The target is ribosomal-protein-alanine N-acetyltransferase from Rhizobiaceae.

Target sequence, possibly one domain of the protein: MAPSKAEFPTLVTERLRLREASMDDRDDFHALISIPEVTRFSNWVDAPKMAQIERSLRWMIKIFPKGTGCSWIIEDRVSGQLLGAIRFNSFDKHARCAELGYELHPSAWGKGLMSEAARAIVQCGFDVFSLNRIEAWTLPGNTASDRVLEKAGFQYEGTLRQKA

Starting nanobody binder, numbered sequentially along the chain: QVQLQESGGGLVQPGGSLRLSCIASGRIDGINAMGWFRQVPGKERTFVSGIDWDDGETYYVNSVKGRFTISRDRAKNTVYLQMNSLKPEDTAVYYCAAGYNFLSMRYWGQGTQVTVSS

All structures and changes in binding described here are computed predictions, not experimental observations.

## Round 1: CDR1

With the starting nanobody as the template, what do R27L and D29E do?

Predicted binding is about the same, so the template stays. Leucine gives up binder R27's salt bridge to target D92, and neither acid at binder position 29 makes a lasting contact. That bridge seems dispensable here.

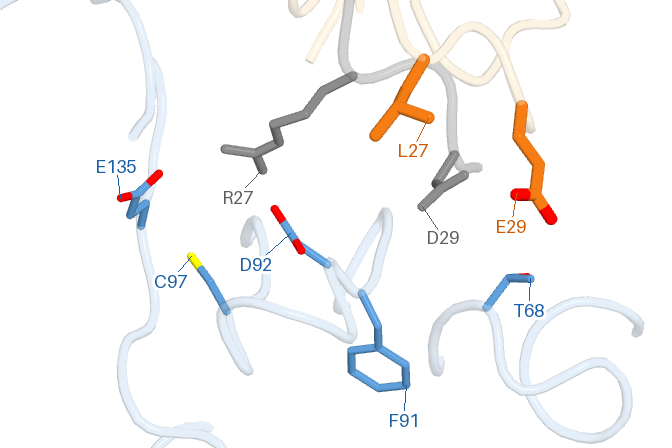
R27L and D29E near target D92 and E135, with old side chains gray, new ones orange and target residues blue. Dashes in these pictures mark polar contacts in a single prediction; the discussion ignores those that don't recur across predictions.

## Round 2: CDR3

How do N101L and S104E fare?

Predicted binding is stronger, and both edits enter the template. Binder N101 rests against target W59, whereas L101 lies against target W44 and R55 and hydrogen-bonds through its backbone to S56. Binder S104 only grazes target S42, but E104 forms a salt bridge with target R87, despite the like charge of target E103 nearby. Either the hydrophobic packing or the charge pair could be responsible.

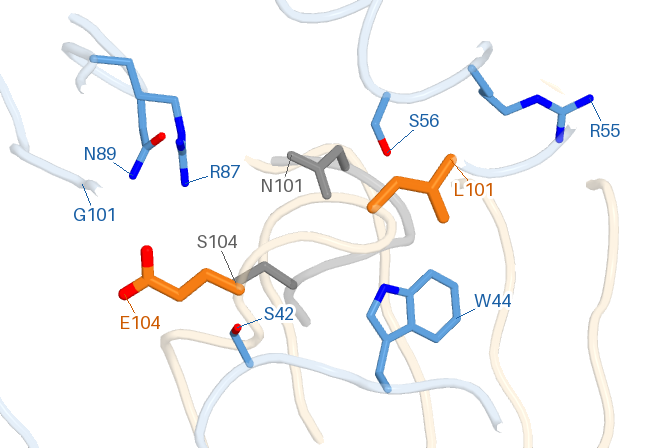
N101L and S104E with target W44, R55, S56 and R87.

## Round 3: CDR3

What follows from A97V and M105I?

The pair is predicted to boost binding and is carried forward. Binder V97 reaches target W44, which alanine does not. Binder I105 keeps methionine's contact with W44, adds target N43 and forms a backbone-to-backbone hydrogen bond with target S42. Branched hydrophobic side chains plausibly suit the tryptophan's surroundings, though neither edit is tested alone.

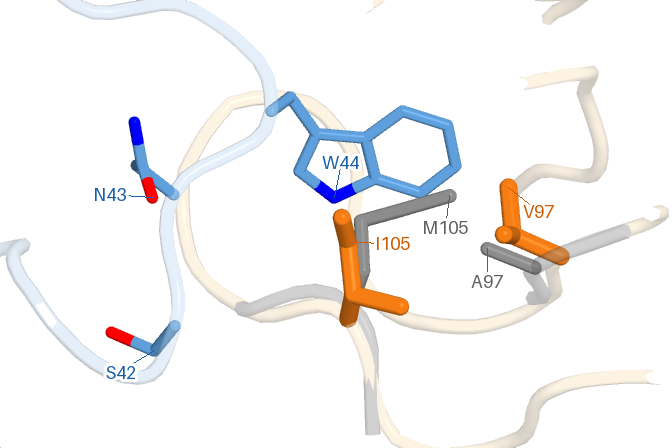
M105I and A97V beside target S42, N43 and W44.

## Round 4: CDR2 and CDR3

What happens with D54E, L101N and E104P?

Predicted binding is much weaker, and the template stands. No reliable binding arrangement emerges, so the new contacts are unknown. Proline has neither the charge that binder E104 offers target R87 nor a backbone NH, and it restricts the loop's shape. It is a reasonable suspect, although losing binder L101 may also matter.

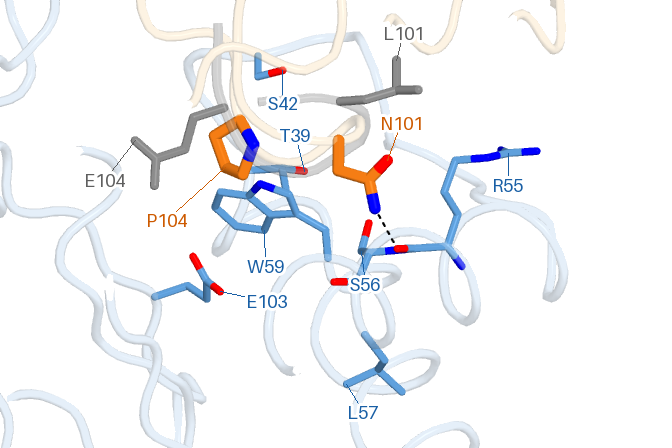
E104P and L101N with target S42, S56, W59 and E103.

## Round 5: CDR1 and CDR3

How does the design respond to G30L, F102L and L103Q?

These edits are predicted to diminish binding greatly and are dropped. Binder L103 nestles among target F29, S56, W59 and M60, while glutamine offers only a hydrogen bond to S56. Binder position 102 trades target V45 and Q52 for W44, and binder L30 merely brushes target S90. Leaving a largely hydrophobic patch uncovered probably contributes.

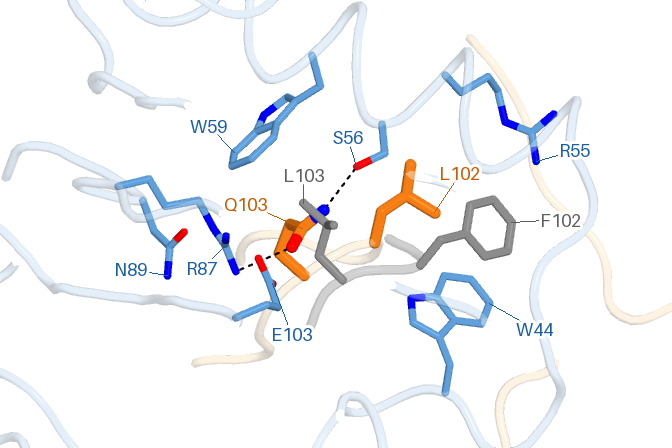
L103Q and F102L near target W44, S56 and W59.

## Round 6: Two prolines

What is the effect of R27P with E104P?

Predicted binding is far weaker, so neither is kept. Again the binder cannot be placed reliably. The edits remove the charges that pair with target D92 and R87. Since round 1 tolerates losing the first pair and round 4 shares E104P, the CDR3 proline is the likelier cause.

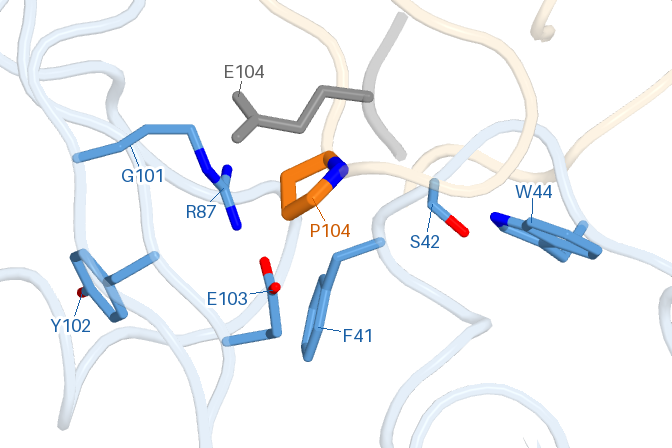
E104P with target W44, R87 and E103.

## Round 7: CDR1 and CDR3

Where do M34F and A98V lead?

They lead to much weaker predicted binding and are discarded. In the template, both positions only skim target W44. Elsewhere, the edited binder gains some packing, but its N32, Y59 and E104 lose contacts with target W59, R55 and W44, respectively. The added bulk may disturb how the loops are supported.

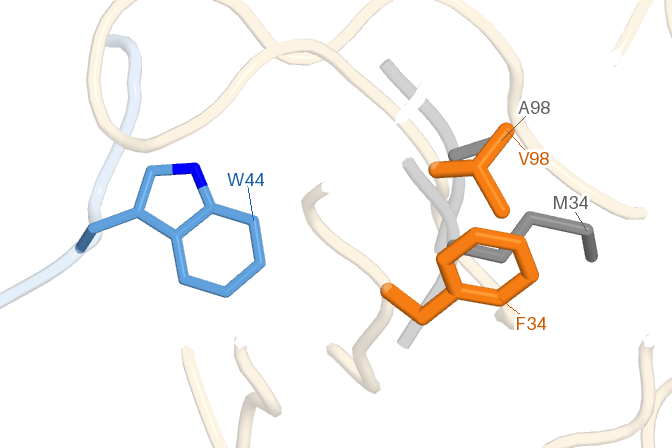
M34F and A98V beside target W44.

## Round 8: CDR1 and CDR2

What do R27T and E57D bring?

Predicted binding is weaker, leaving the template as it is. Binder T27 loses arginine's packing and salt bridge with target D92, and binder I105 loses its backbone bond to target S42. Binder D57 gains a salt bridge to target R55, apparently too little to compensate. Given round 1, the lost D92 bridge alone is an uncertain explanation.

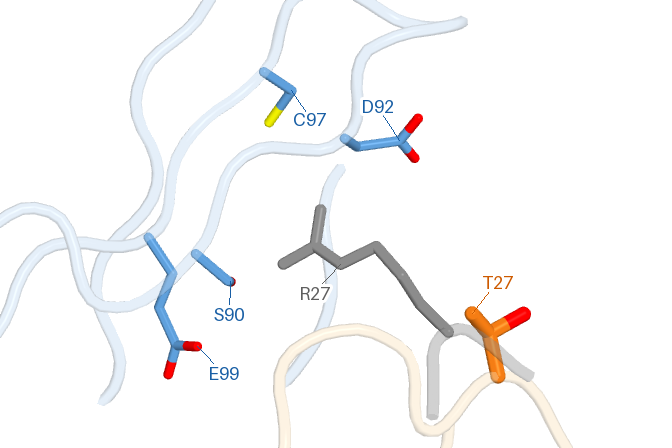
R27T near target S90, D92 and E99.

## Round 9: CDR1

How do R27K and G35M compare with the template?

They are predicted to diminish binding sharply and are set aside. Lysine keeps the charge but loses target D92. The binder shifts, and its A33, V97 and Y100 lose contacts with target W44. Binder G35 lies close to that tryptophan, so there may be no room for methionine.

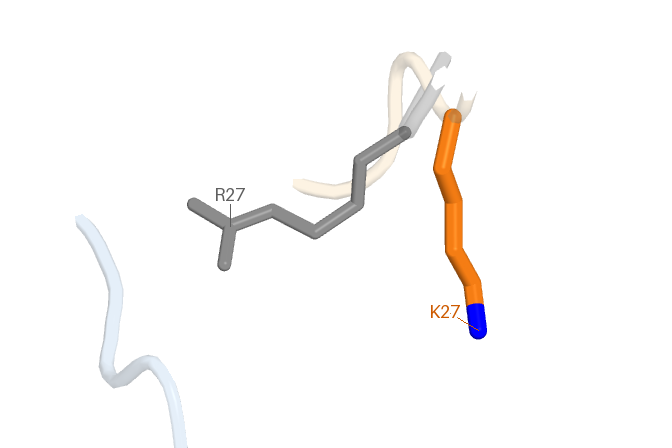
R27K with the old binder laid onto the new pose and no target residue close enough to draw.

## Round 10: All three loops

What comes of G30N, D55E and L103Y?

Predicted binding is stronger, and all three join the template. Where glycine makes little contact, binder N30 lies against target W59, I63 and T68 and hydrogen-bonds to W59, T68 and N89. Binder E55 moves that position's salt bridge from target R55 to R58.

Binder Y103 keeps leucine's contact with target F29 but otherwise turns to target I33, T39 and E103, hydrogen-bonding to that glutamate and, by its backbone, to target S42. Tyrosine seems suited to a hydrophobic patch with a polar edge, but the credit cannot be divided among the edits.

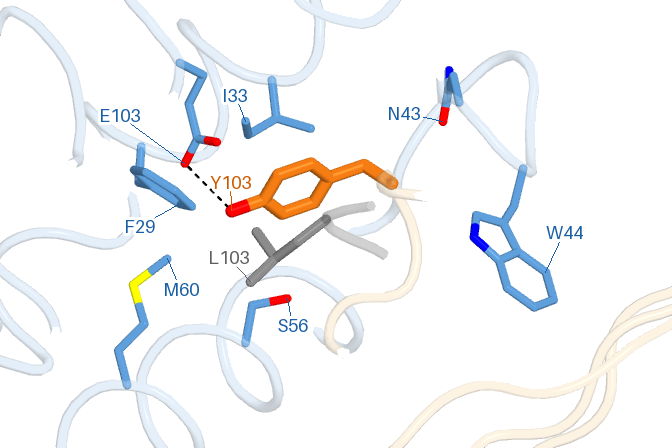
L103Y with target F29, I33 and E103.

## Round 11: CDR1 and CDR3

What results from N32R, G99L and Y103S?

Much weaker binding is predicted, and the template is retained. The binder sits differently: its position 32 leaves target W59 for V45, P48 and Q52, and its L99 presses on target W44. Binder S103 hardly reaches target T39 and loses tyrosine's other contacts. The missing ring or the added bulk could drive the rearrangement.

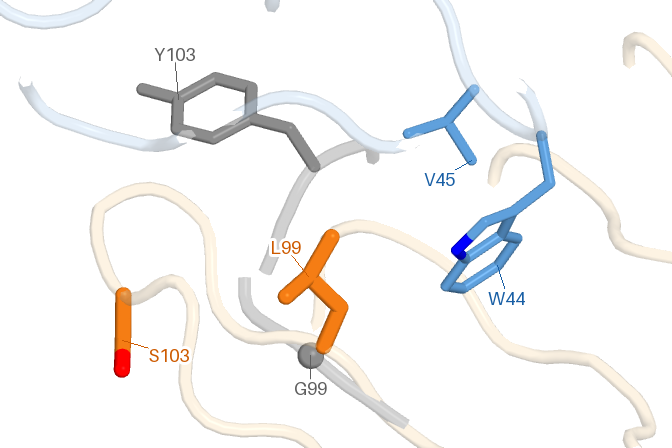
Y103S and G99L near target W44 and V45, with the old binder laid onto the new pose.

## Round 12: CDR2

What does exchanging acids through D54E and E57D do?

Predicted binding is essentially unchanged, and the edits are not adopted. Binder position 54 pairs with target K62 at either length. Binder D57 replaces packing against target R55 with a salt bridge, while binder E55 loses its bridge to target R58. Charge may matter more than length along this basic stretch.

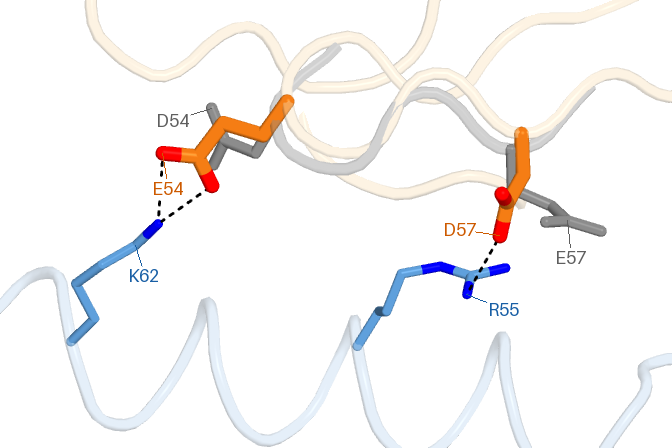
D54E and E57D with target R55 and K62.

## Round 13: CDR2 and CDR3

How do D54E, V97A and E104Q turn out?

Together they are predicted to boost binding, giving a new template. Binder E54 keeps the bridge to target K62, and binder A97 gives up contact with target W44. Binder Q104 replaces a salt bridge with hydrogen bonds to target R87, E103 and the Y102 backbone. A neutral amide plausibly relieves repulsion from target E103, though this edit is not isolated.

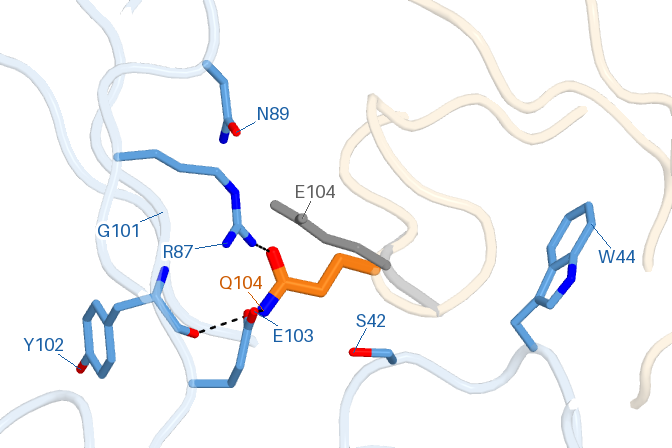
E104Q with target R87, Y102 and E103.

## Round 14: CDR3

What changes with Y103F and R106S?

Predicted binding becomes weaker, so both are dropped. Binder F103 still covers target F29 and I33 but has no hydroxyl for target E103, which also loses its bond to binder Q104. Binder S106 offers target E99 a hydrogen bond in place of a salt bridge. Poorer partnering of either acid could explain the decline.

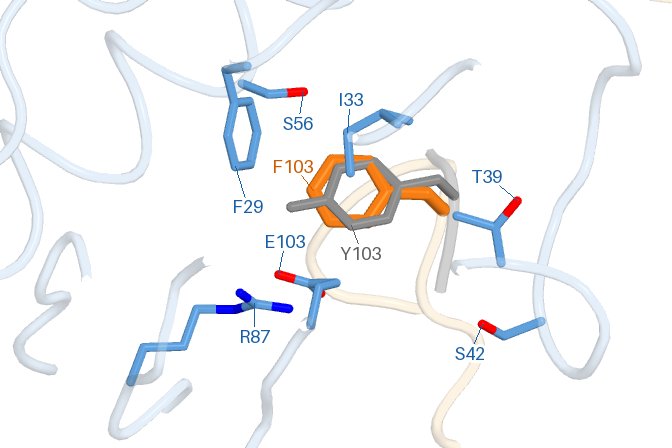
Y103F near target F29, I33 and E103.

## Round 15: CDR2 and CDR3

What do I51T, Y59L and Y100L do together?

They are predicted to diminish binding greatly, and the template holds. Binder L100 still touches target W59 and N89 but loses tyrosine's hydrogen bonds to S90 and E99. Binder L59 loses the bond to target R55, T51 makes no lasting contact, and binder N30 loses part of its network. The missing tyrosine hydroxyls probably contribute.

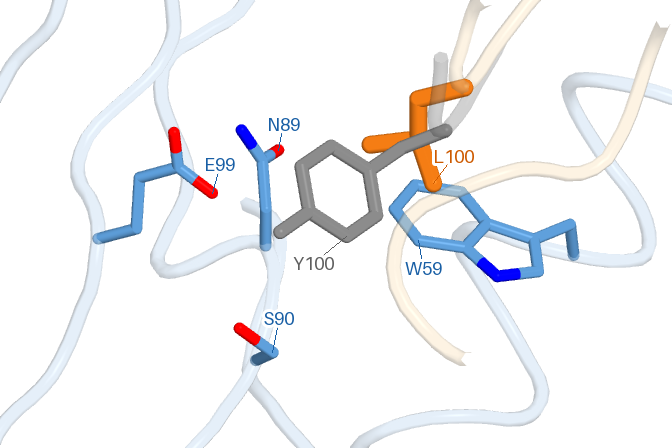
Y100L with target W59, N89, S90 and E99.

## Round 16: CDR2 and CDR3

How does the binder fare with D52W, E54D and R106Y?

Its predicted binding is far weaker, and none of the edits is kept. Binder D54 still pairs with target K62. Binder W52 and Y106 lie against target R55 and E99, respectively, but both salt bridges are gone. Aromatic packing, even with a hydrogen bond to target N89, seems a poor substitute for opposite charges.

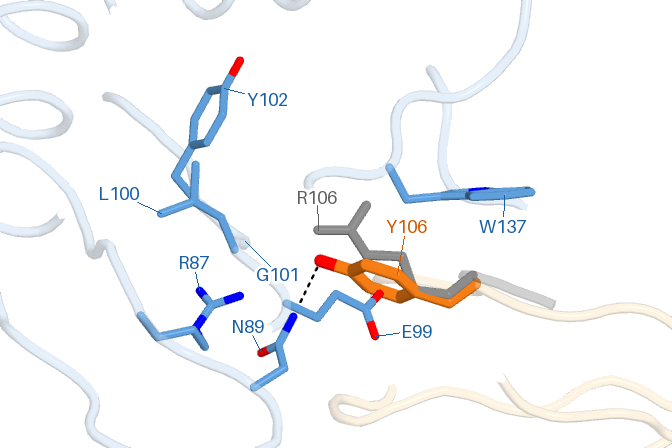
R106Y near target N89, E99 and W137.

## Round 17: All three loops

What is the outcome of N30L, E57G and Y103E?

Predicted binding is much weaker, so the template remains. The binder shifts, its L30 exchanges asparagine's hydrogen bonds for contact with target S90, and its G57 lets go of target R55. The new glutamate at binder position 103 loses target F29 and sits near the target's own E103, where repulsion is likely. All three edits may contribute.

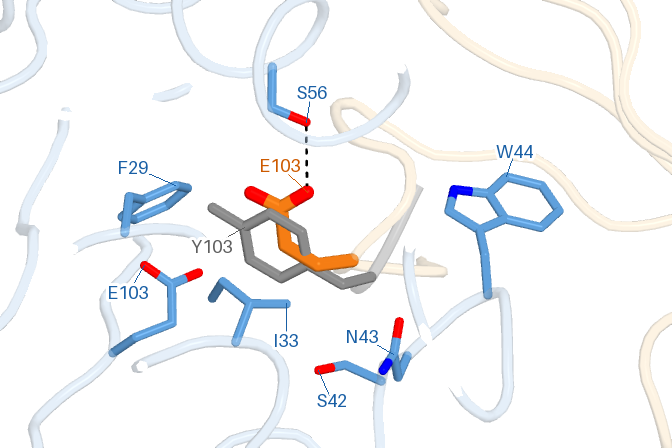
Y103E with target F29, I33, S56 and E103.

## The resulting design

The best design is the template from round 13, with much stronger predicted binding than the start and a confidently modelled interface. It carries G30N, D54E, D55E, N101L, L103Y, S104Q and M105I.

Its sequence: QVQLQESGGGLVQPGGSLRLSCIASGRIDNINAMGWFRQVPGKERTFVSGIDWEEGETYYVNSVKGRFTISRDRAKNTVYLQMNSLKPEDTAVYYCAAGYLFYQIRYWGQGTQVTVSS

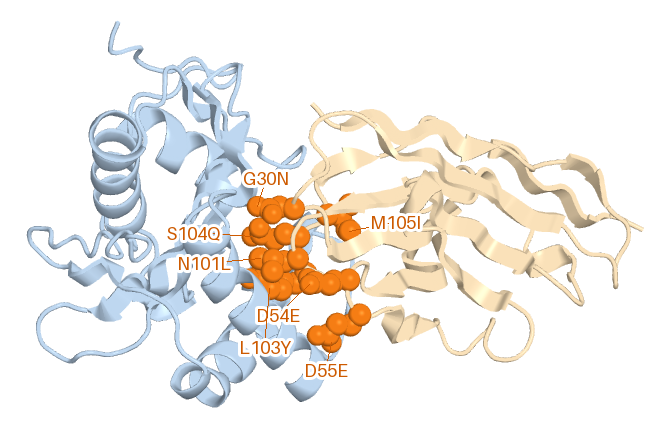
The whole final complex, with the target pale blue, the binder pale orange and side chains that differ from the start as orange spheres.

## What this target wants

The predictions favor a CDR3 that combines hydrophobic packing with well-placed polar groups. Binder L101, F102 and I105 cover the surface around target W44 and W59. Tyrosines at binder positions 100 and 103 pack with their rings while bonding to target E99 and E103, respectively. A neutral amide appears to suit binder position 104, between target R87 and E103, and arginine at 106 complements target E99.

Outside CDR3, the favored design has asparagine at binder position 30 to bond with target T68 and N89. Its acids at 52, 54 and 57 pair with target R55 and K62, and its Y59 also bonds to R55. Acid length at 54 and 57 seems flexible, and the evidence for binder R27 is mixed.

The predictions disfavor binders with proline at 104, serine, glutamine or glutamate at 103, leucines replacing the tyrosines at 59 and 100, aromatics replacing the charges at 52 and 106, or extra bulk at 34, 35, 98 and 99 near target W44. Because every round combines edits, these preferences for single positions remain inferences.